User: The target is the C-terminal region of a TetR-type transcriptional regulator from Bacillus sp. M6-12, and the design is a 94-residue minibinder.

Target sequence: MIIHHFIKVIETFKERGDLIDKPTPILLRMLLTFLYGYFSSRFVLITDNFVMDEEAELDEIVRFIMDGLRKPV

Starting binder: DDDDDELIIEIKKSLNFIKRFFIRLAEYIESPNSSEKKETLFPFIKYQVNEIDEVIDDDDVSVDEAIDYFNKSILTALYIIFYVYEIIADDDNQ

Folding the sequences together gives this model.
Amino acid sequence: MIIHHFIKVIETFKERGDLIDKPTPILLRMLLTFLYGYFSSRFVLITDNFVMDEEAELDEIVRFIMDGLRKPV
Amino acid sequence: DDDDDELIIEIKKSLNFIKRFFIRLAEYIESPNSSEKKETLFPFIKYQVNEIDEVIDDDDVSVDEAIDYFNKSILTALYIIFYVYEIIADDDNQ
């Protein structure tokens, strides 16, 4: 199962101290929910155009994912 | 029907945004070091970008097919995110 693969990946990063120390199922669900919810919002629940600059939006989303989950202290 | 056509258009806009997200993840890696993981990741992203472009350019795609490609692209995004994490972790150890 592809989901079990990501569970093992997350646990590996947590063991190395590369991800924040939260329960693995919560981290995976948070990440999948964020990705799916964010990208689907354009056609599932909210079809209106965002006013935001798309390049600035991409920068914020990438930073949220890359900086928000990494480097547990 | 007309609602289906509008939904397909919006899904294609979202796929175009996901494509740009893949590219931005690759750009996030700023290390000058060459590595086997970078040599694997960048062609993989180019392949995935091309797959998305084929869906966007396909005027005959159905709603079900568009949704399936969207769901696949979310899982692909997750793969890329962790692959980038691994590249960054390797660079930090150097």

What is the site like?

Reply: It is mostly helical and hydrophobic, with charged target residues such as Arg16, Glu54 and Arg70 around it. The binder meets it with helices 1 and 3. All structures and binding changes here are computed predictions, not experimental observations.

User: The first round is F17T. Binder Phe17 lies against target Tyr38, Phe39, Glu54 and Leu58. Would you expect this to destabilise the complex?

Reply: No, the complex is likely stabilised, and this becomes the current lead. Thr17 still meets target Phe39 and hydrogen-bonds to Glu54. A small polar side chain may suit this boundary between oily and charged surface.

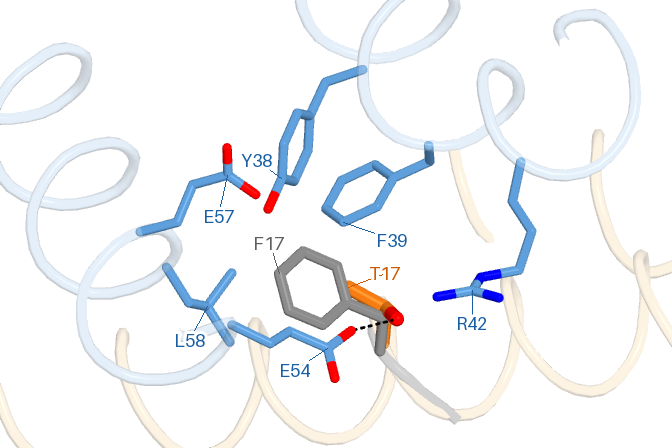
F17T near target Tyr38, Phe39 and Glu54, with the old side chain gray, the new one orange and target residues blue. Only one of the repeated predictions is pictured each time, with dashes for its possible hydrogen bonds; the text goes by what most predictions agree on, which may be fewer bonds.

User: Predict the consequence of T17H/L78K/E86A for engagement. Binder Thr17 touches target Phe39 and Glu54, Leu78 meets target Phe6, Leu31 and Leu32, and Glu86 pairs with target Arg16.

Reply: Probably much weaker engagement, so the lead stays. His17 hydrogen-bonds to target Tyr38, Lys78 trades its hydrophobic partners for target Leu28, and Ala86 loses the salt bridge. A charge among oily residues is a plausible cost, though no change is tested alone.

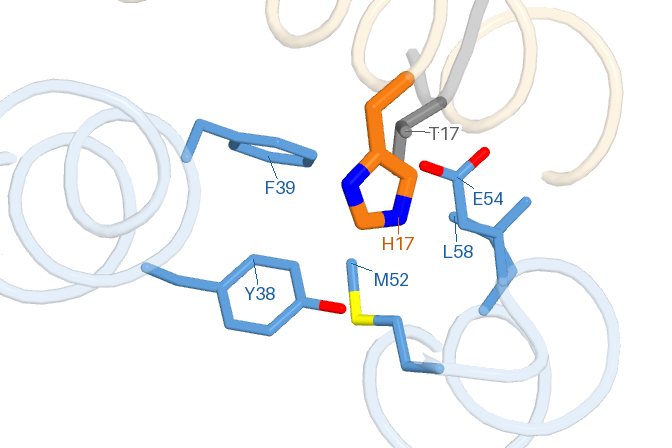
T17H beside target Tyr38, Phe39, Glu54 and Leu58.

User: Does the binder attach better after R20K/I74V/Y85F? Its Arg20 pairs with target Glu55, and Ile74 touches target Leu35, Tyr36 and Phe39. Tyr85 meets target Phe13, Leu19, Met66 and Arg70, and hydrogen-bonds to the Ile65 backbone.

Reply: Yes, it is predicted to attach better, and all three carry forward. Lys20 pairs with both target Glu54 and Glu55, while Val74 lets go of Phe39. Phe85 loses the hydrogen bond but adds target Asp18 and Leu69. Better packing may outweigh that bond, but the credit cannot be divided.

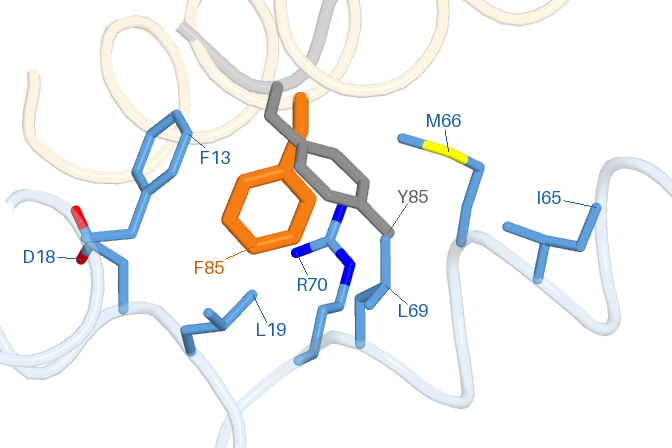
Y85F among target Phe13, Leu19, Met66, Leu69 and Arg70.

User: Binder Ile18 rests on target Phe39. Would I18V destabilise the complex?

Reply: No, stability likely stays about the same, and Ile18 is kept. Valine also reaches target Phe39, so the extra methyl group seems dispensable.

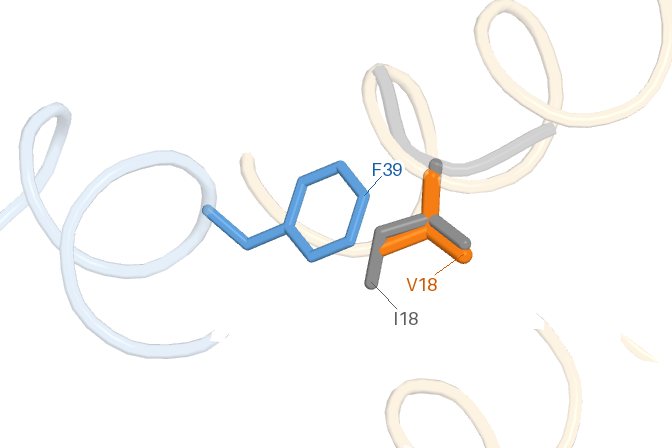
I18V next to target Phe39.

User: Binder Phe70 covers target Tyr36, Phe39, Ser40 and Phe43. What does F70V do to engagement?

Reply: Probably little, and the lead is unchanged. Val70 retains target Phe39 and Phe43, which suggests that the ring's wider reach adds little.

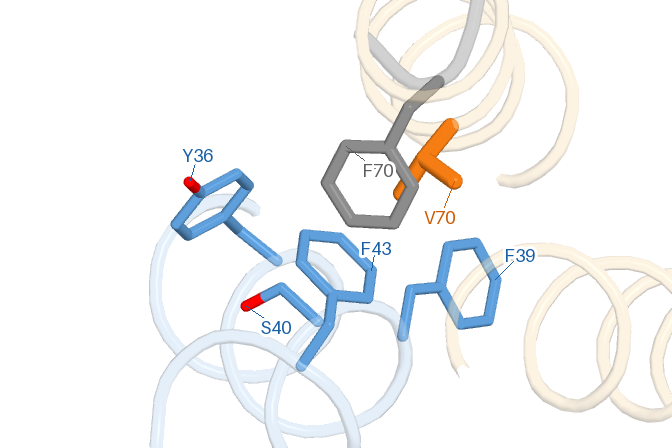
F70V facing target Tyr36, Phe39, Ser40 and Phe43.

User: Is attachment better after F82E/I88V? Binder Phe82 sits among target Phe6, Val9, Ile10, Phe13 and Leu31, while Ile88 grazes target Arg70.

Reply: No, it is predicted to be about as before, so neither is adopted. Glu82 gives up most of that packing, keeping target Val9 and hydrogen-bonding to His5, while Val88 settles against target Arg70. These gains might offset the loss, but the contacts do not fully explain the tolerance.

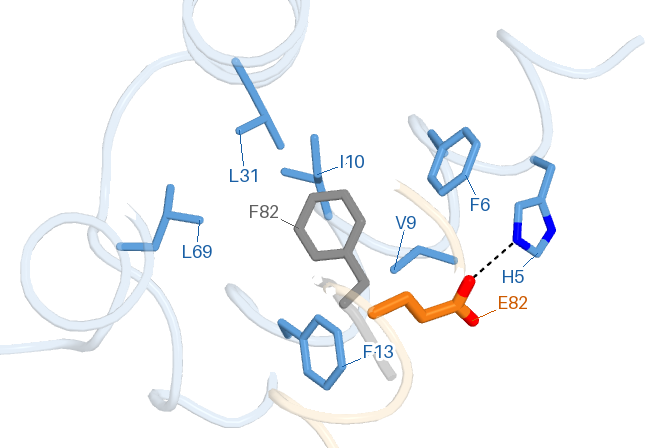
F82E near target His5, Phe6, Val9 and Phe13.

User: Would you expect E30Y/N71L/L78I to destabilise the complex? Binder Glu30 has no lasting target contact, Asn71 hydrogen-bonds to target Tyr36, and Leu78 touches target Phe6, Leu31, Leu32 and Leu35.

Reply: Yes, it is likely destabilised, and the lead stands. Tyr30 also finds no partner, Leu71 meets target Tyr36 with its side chain and backbone, and Ile78 loses target Leu31. Isoleucine's earlier branching may fit less well, though the other changes could contribute.

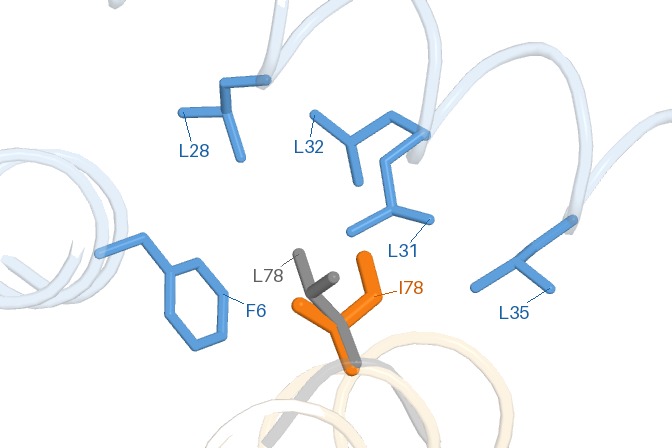
L78I among target Phe6, Leu31, Leu32 and Leu35.

User: Predict the effect of I88A, where binder Ile88 only brushes target Arg70.

Reply: Probably stronger engagement, making this the current lead. Ala88 has no persistent target contact, so the contacts do not explain the gain. Alanine's preference for helices might help.

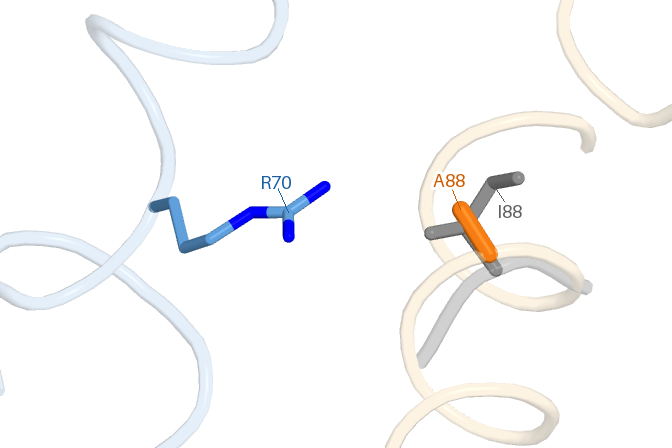
I88A beside target Arg70.

User: Binder Phe85 nestles among target Phe13, Asp18, Leu19, Met66, Leu69 and Arg70. Does F85D improve attachment?

Reply: No, predicted attachment is far weaker, and Phe85 stays. Asp85 keeps only target Leu69. A short, charged side chain presumably cannot fill this largely hydrophobic pocket and is costly to strip of water.

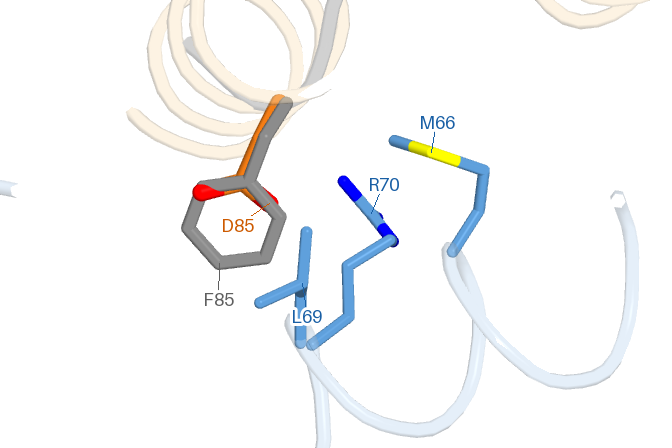
F85D near target Met66, Leu69 and Arg70, with the old binder overlaid on the new pose.

User: Binder Phe21 contacts target Leu35, Phe39, Leu58, Val62 and Ile65. Would F21D destabilise the complex?

Reply: Yes, likely severely, so the lead holds. The modelled placement is too uncertain to assign new contacts. Swapping a ring for a charge in such oily surroundings probably removes an anchor.

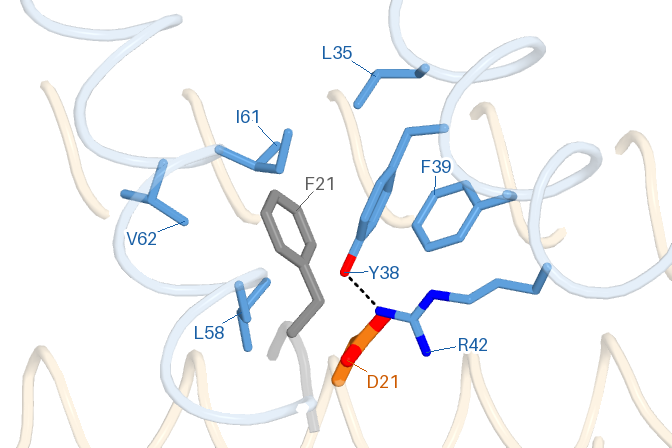
F21D with target Leu35, Phe39, Leu58 and Val62.

User: How does E27K/E86D affect engagement? Binder Glu27 has no regular target partner, and Glu86 touches target Phe13 and pairs with Arg16.

Reply: It probably strengthens it, and both join the current lead. Lys27 remains unpartnered, while Asp86 preserves the same interactions. The contacts leave the gain unexplained, though the binder's reduced negative charge might suit the acidic target residues facing helix 1.

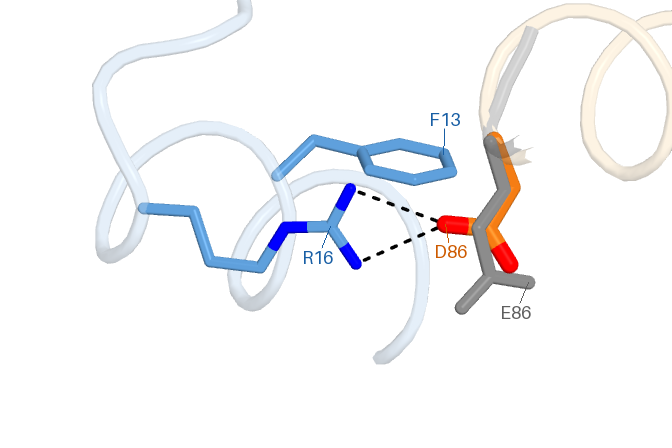
E86D beside target Phe13 and Arg16.

User: Binder Leu25 leans on target Val62. Does the binder attach better after L25F?

Reply: No, it is expected to attach less well, so Leu25 remains. Phe25 adds target Met66, but binder Phe21 loses target Val62 while gaining Ile65. The larger ring may nudge helix 1 out of its preferred fit.

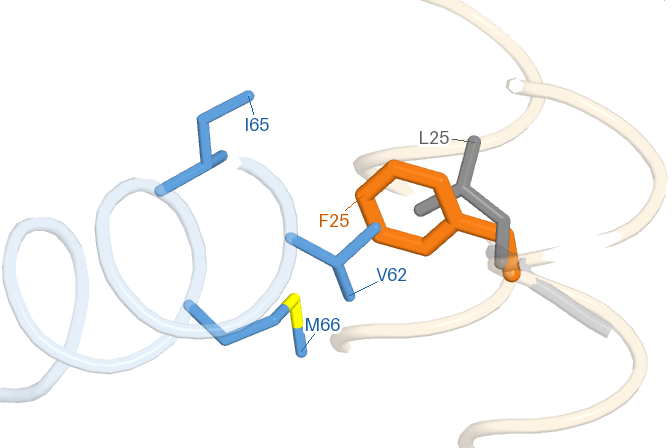
L25F near target Val62, Ile65 and Met66.

User: Would N71Y/L78F destabilise the complex? Binder Asn71 now only skims target Tyr36, and Leu78 meets target Phe6, Leu31, Leu32 and Leu35.

Reply: Yes, that is the likely result, and neither is kept. Tyr71 lies against target Tyr36 and hydrogen-bonds to it through the backbone. Phe78 gains target Ile10 and Leu28 but loses Leu35, and binder Phe82 loses target Phe6. Crowding is possible, though either change could be responsible.

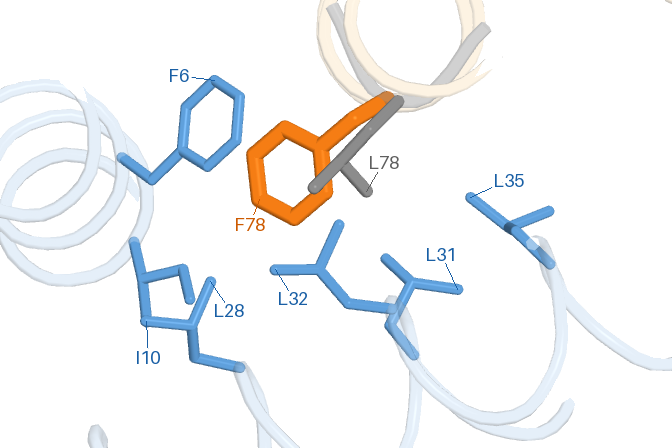
L78F among target Phe6, Ile10, Leu28 and Leu35.

User: Predict the consequence of F70R, replacing the binder ring that spans target Tyr36, Phe39, Ser40 and Phe43.

Reply: Probably no real change in engagement, so Phe70 stays. Arg70 of the binder makes only glancing contact with target Phe39, Ser40 and Ser41, and binder Leu7, Glu10 and Ile11 lose target Phe43. This end of the interface seems to contribute little.

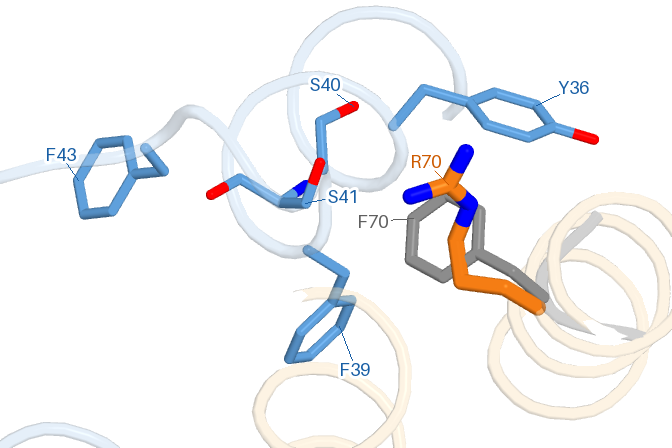
F70R near target Phe39, Ser40, Ser41 and Phe43.

User: Is attachment better after L75W/L78I/F85V? Binder Leu75 touches target Ile2, Leu78 meets target Phe6 and nearby leucines, and Phe85 occupies the pocket around target Phe13, Leu19 and Met66.

Reply: No, the prediction is much weaker attachment, and the lead stays. Trp75 adds target Ile3, Phe6 and Leu32, and Ile78 keeps leucine's partners, but Val85 holds only target Met66 and Arg70. An underfilled pocket is a plausible cause, although it is not isolated.

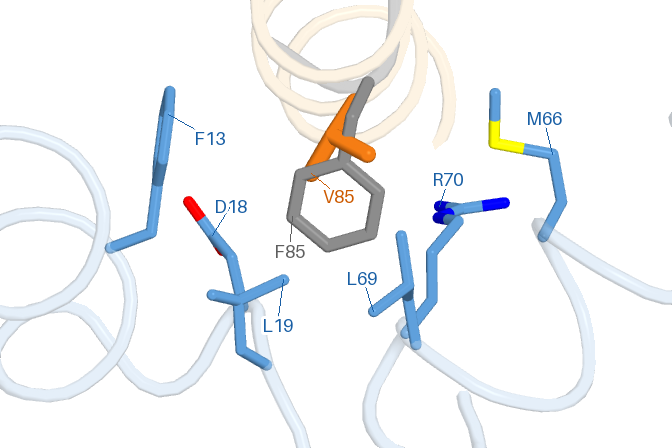
F85V with target Phe13, Leu19, Met66 and Arg70.

User: Would you expect F70L/L78F/F85M to destabilise the complex? Binder Phe70 covers the patch around target Phe39 and Phe43, Leu78 meets target Phe6, Leu31, Leu32 and Leu35, and Phe85 fills the pocket beside target Phe13.

Reply: Yes, it is likely less stable, and none carries forward. Leu70 merely grazes target Ser40, Phe78 shifts from target Leu32 and Leu35 toward Ile10 and Leu28, and Met85 retains every partner except target Asp18. Since binder position 70 tolerates other replacements, the cost may lie at 78 or 85.

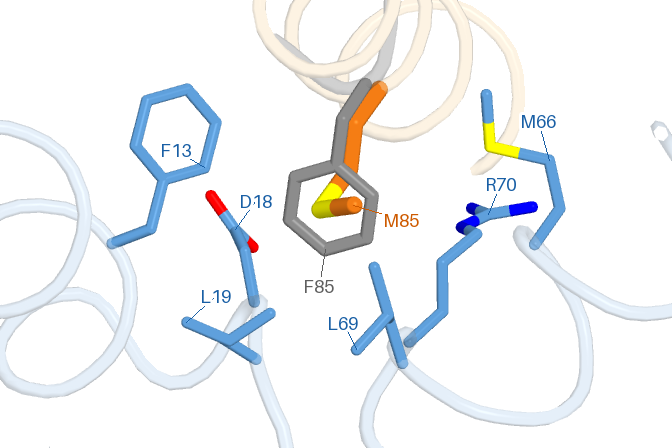
F85M among target Phe13, Asp18, Leu19 and Met66.

User: What does L75W/F82N/D86F do to engagement? Binder Leu75 touches target Ile2, Phe82 meets target Phe6, Val9, Ile10, Phe13 and Leu31, and Asp86 touches target Phe13 and pairs with Arg16.

Reply: It probably weakens it greatly, so the lead is unchanged. Trp75 moves to target Ile3 and Leu32, Asn82 keeps only target Phe6 and Val9, and Phe86 retains target Phe13 without the salt bridge. Binder Phe82 was replaceable earlier, so the lost charge pair or the bulky tryptophan may share the blame.

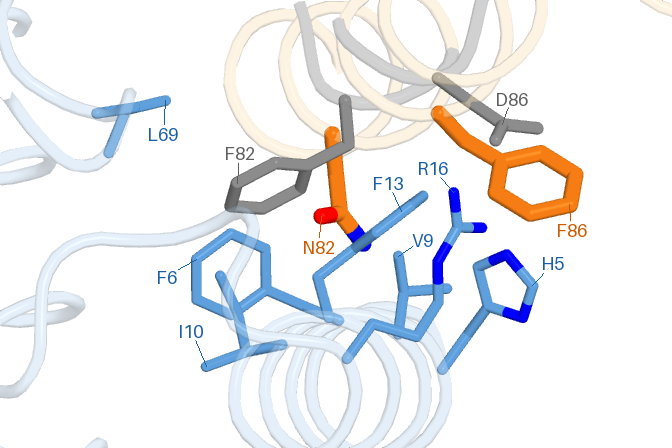
F82N/D86F near target Phe6, Val9, Phe13 and Arg16.

User: Does N71K/V84L improve attachment? Binder Asn71 lightly touches target Tyr36, and Val84 rests against target Met66.

Reply: No, predicted attachment is far weaker, and both are dropped. Lys71 meets target Tyr36 through side chain and backbone, and Leu84 still touches target Met66. Binder Phe85 and Ala89 lose target Asp18, hinting at a shifted helix end, but this hardly explains so large a drop.

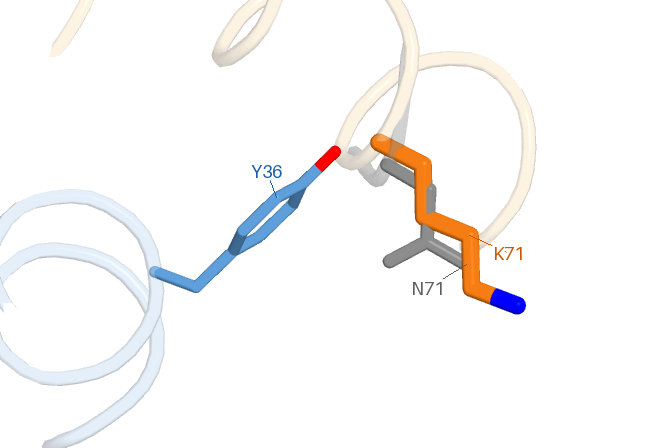
N71K beside target Tyr36.

User: Which design is best overall?

Reply: The one carrying F17T/R20K/E27K/I74V/Y85F/E86D/I88A. It is predicted to bind far better than the start, with a confidently modelled interface.

Final binder: DDDDDELIIEIKKSLNTIKKFFIRLAKYIESPNSSEKKETLFPFIKYQVNEIDEVIDDDDVSVDEAIDYFNKSVLTALYIIFYVFDIAADDDNQ

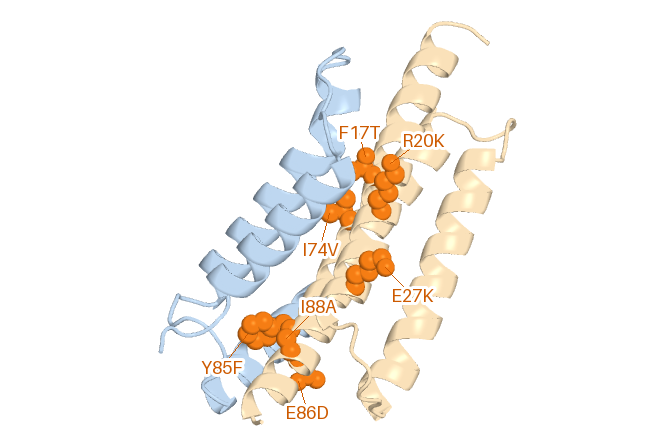
The final complex, with the target pale blue, the binder pale orange and side chains that differ from the start as orange spheres.

User: What does this target want from a binder?

Reply: The predictions favor phenylalanine at binder positions 21 and 85, the first against target Leu35, Phe39, Leu58 and Val62, the second in the pocket around target Phe13, Leu19 and Met66. Aspartate at either is the clearest thing to avoid. They also favor leucine over a larger ring at binder position 25. Leu78 and Asn71 look worth keeping, though their replacements are only tested alongside other changes.

Around the charged rim, the predictions favor binder Thr17 near target Glu54 and a small Ala88. With less certainty, they favor Lys20 toward target Glu54 and an acidic residue at binder position 86 facing target Arg16. Binder positions 18 and 70 look tolerant, and 82 may be too. Adding bulk just to reach more of the target brings no predicted benefit in these rounds.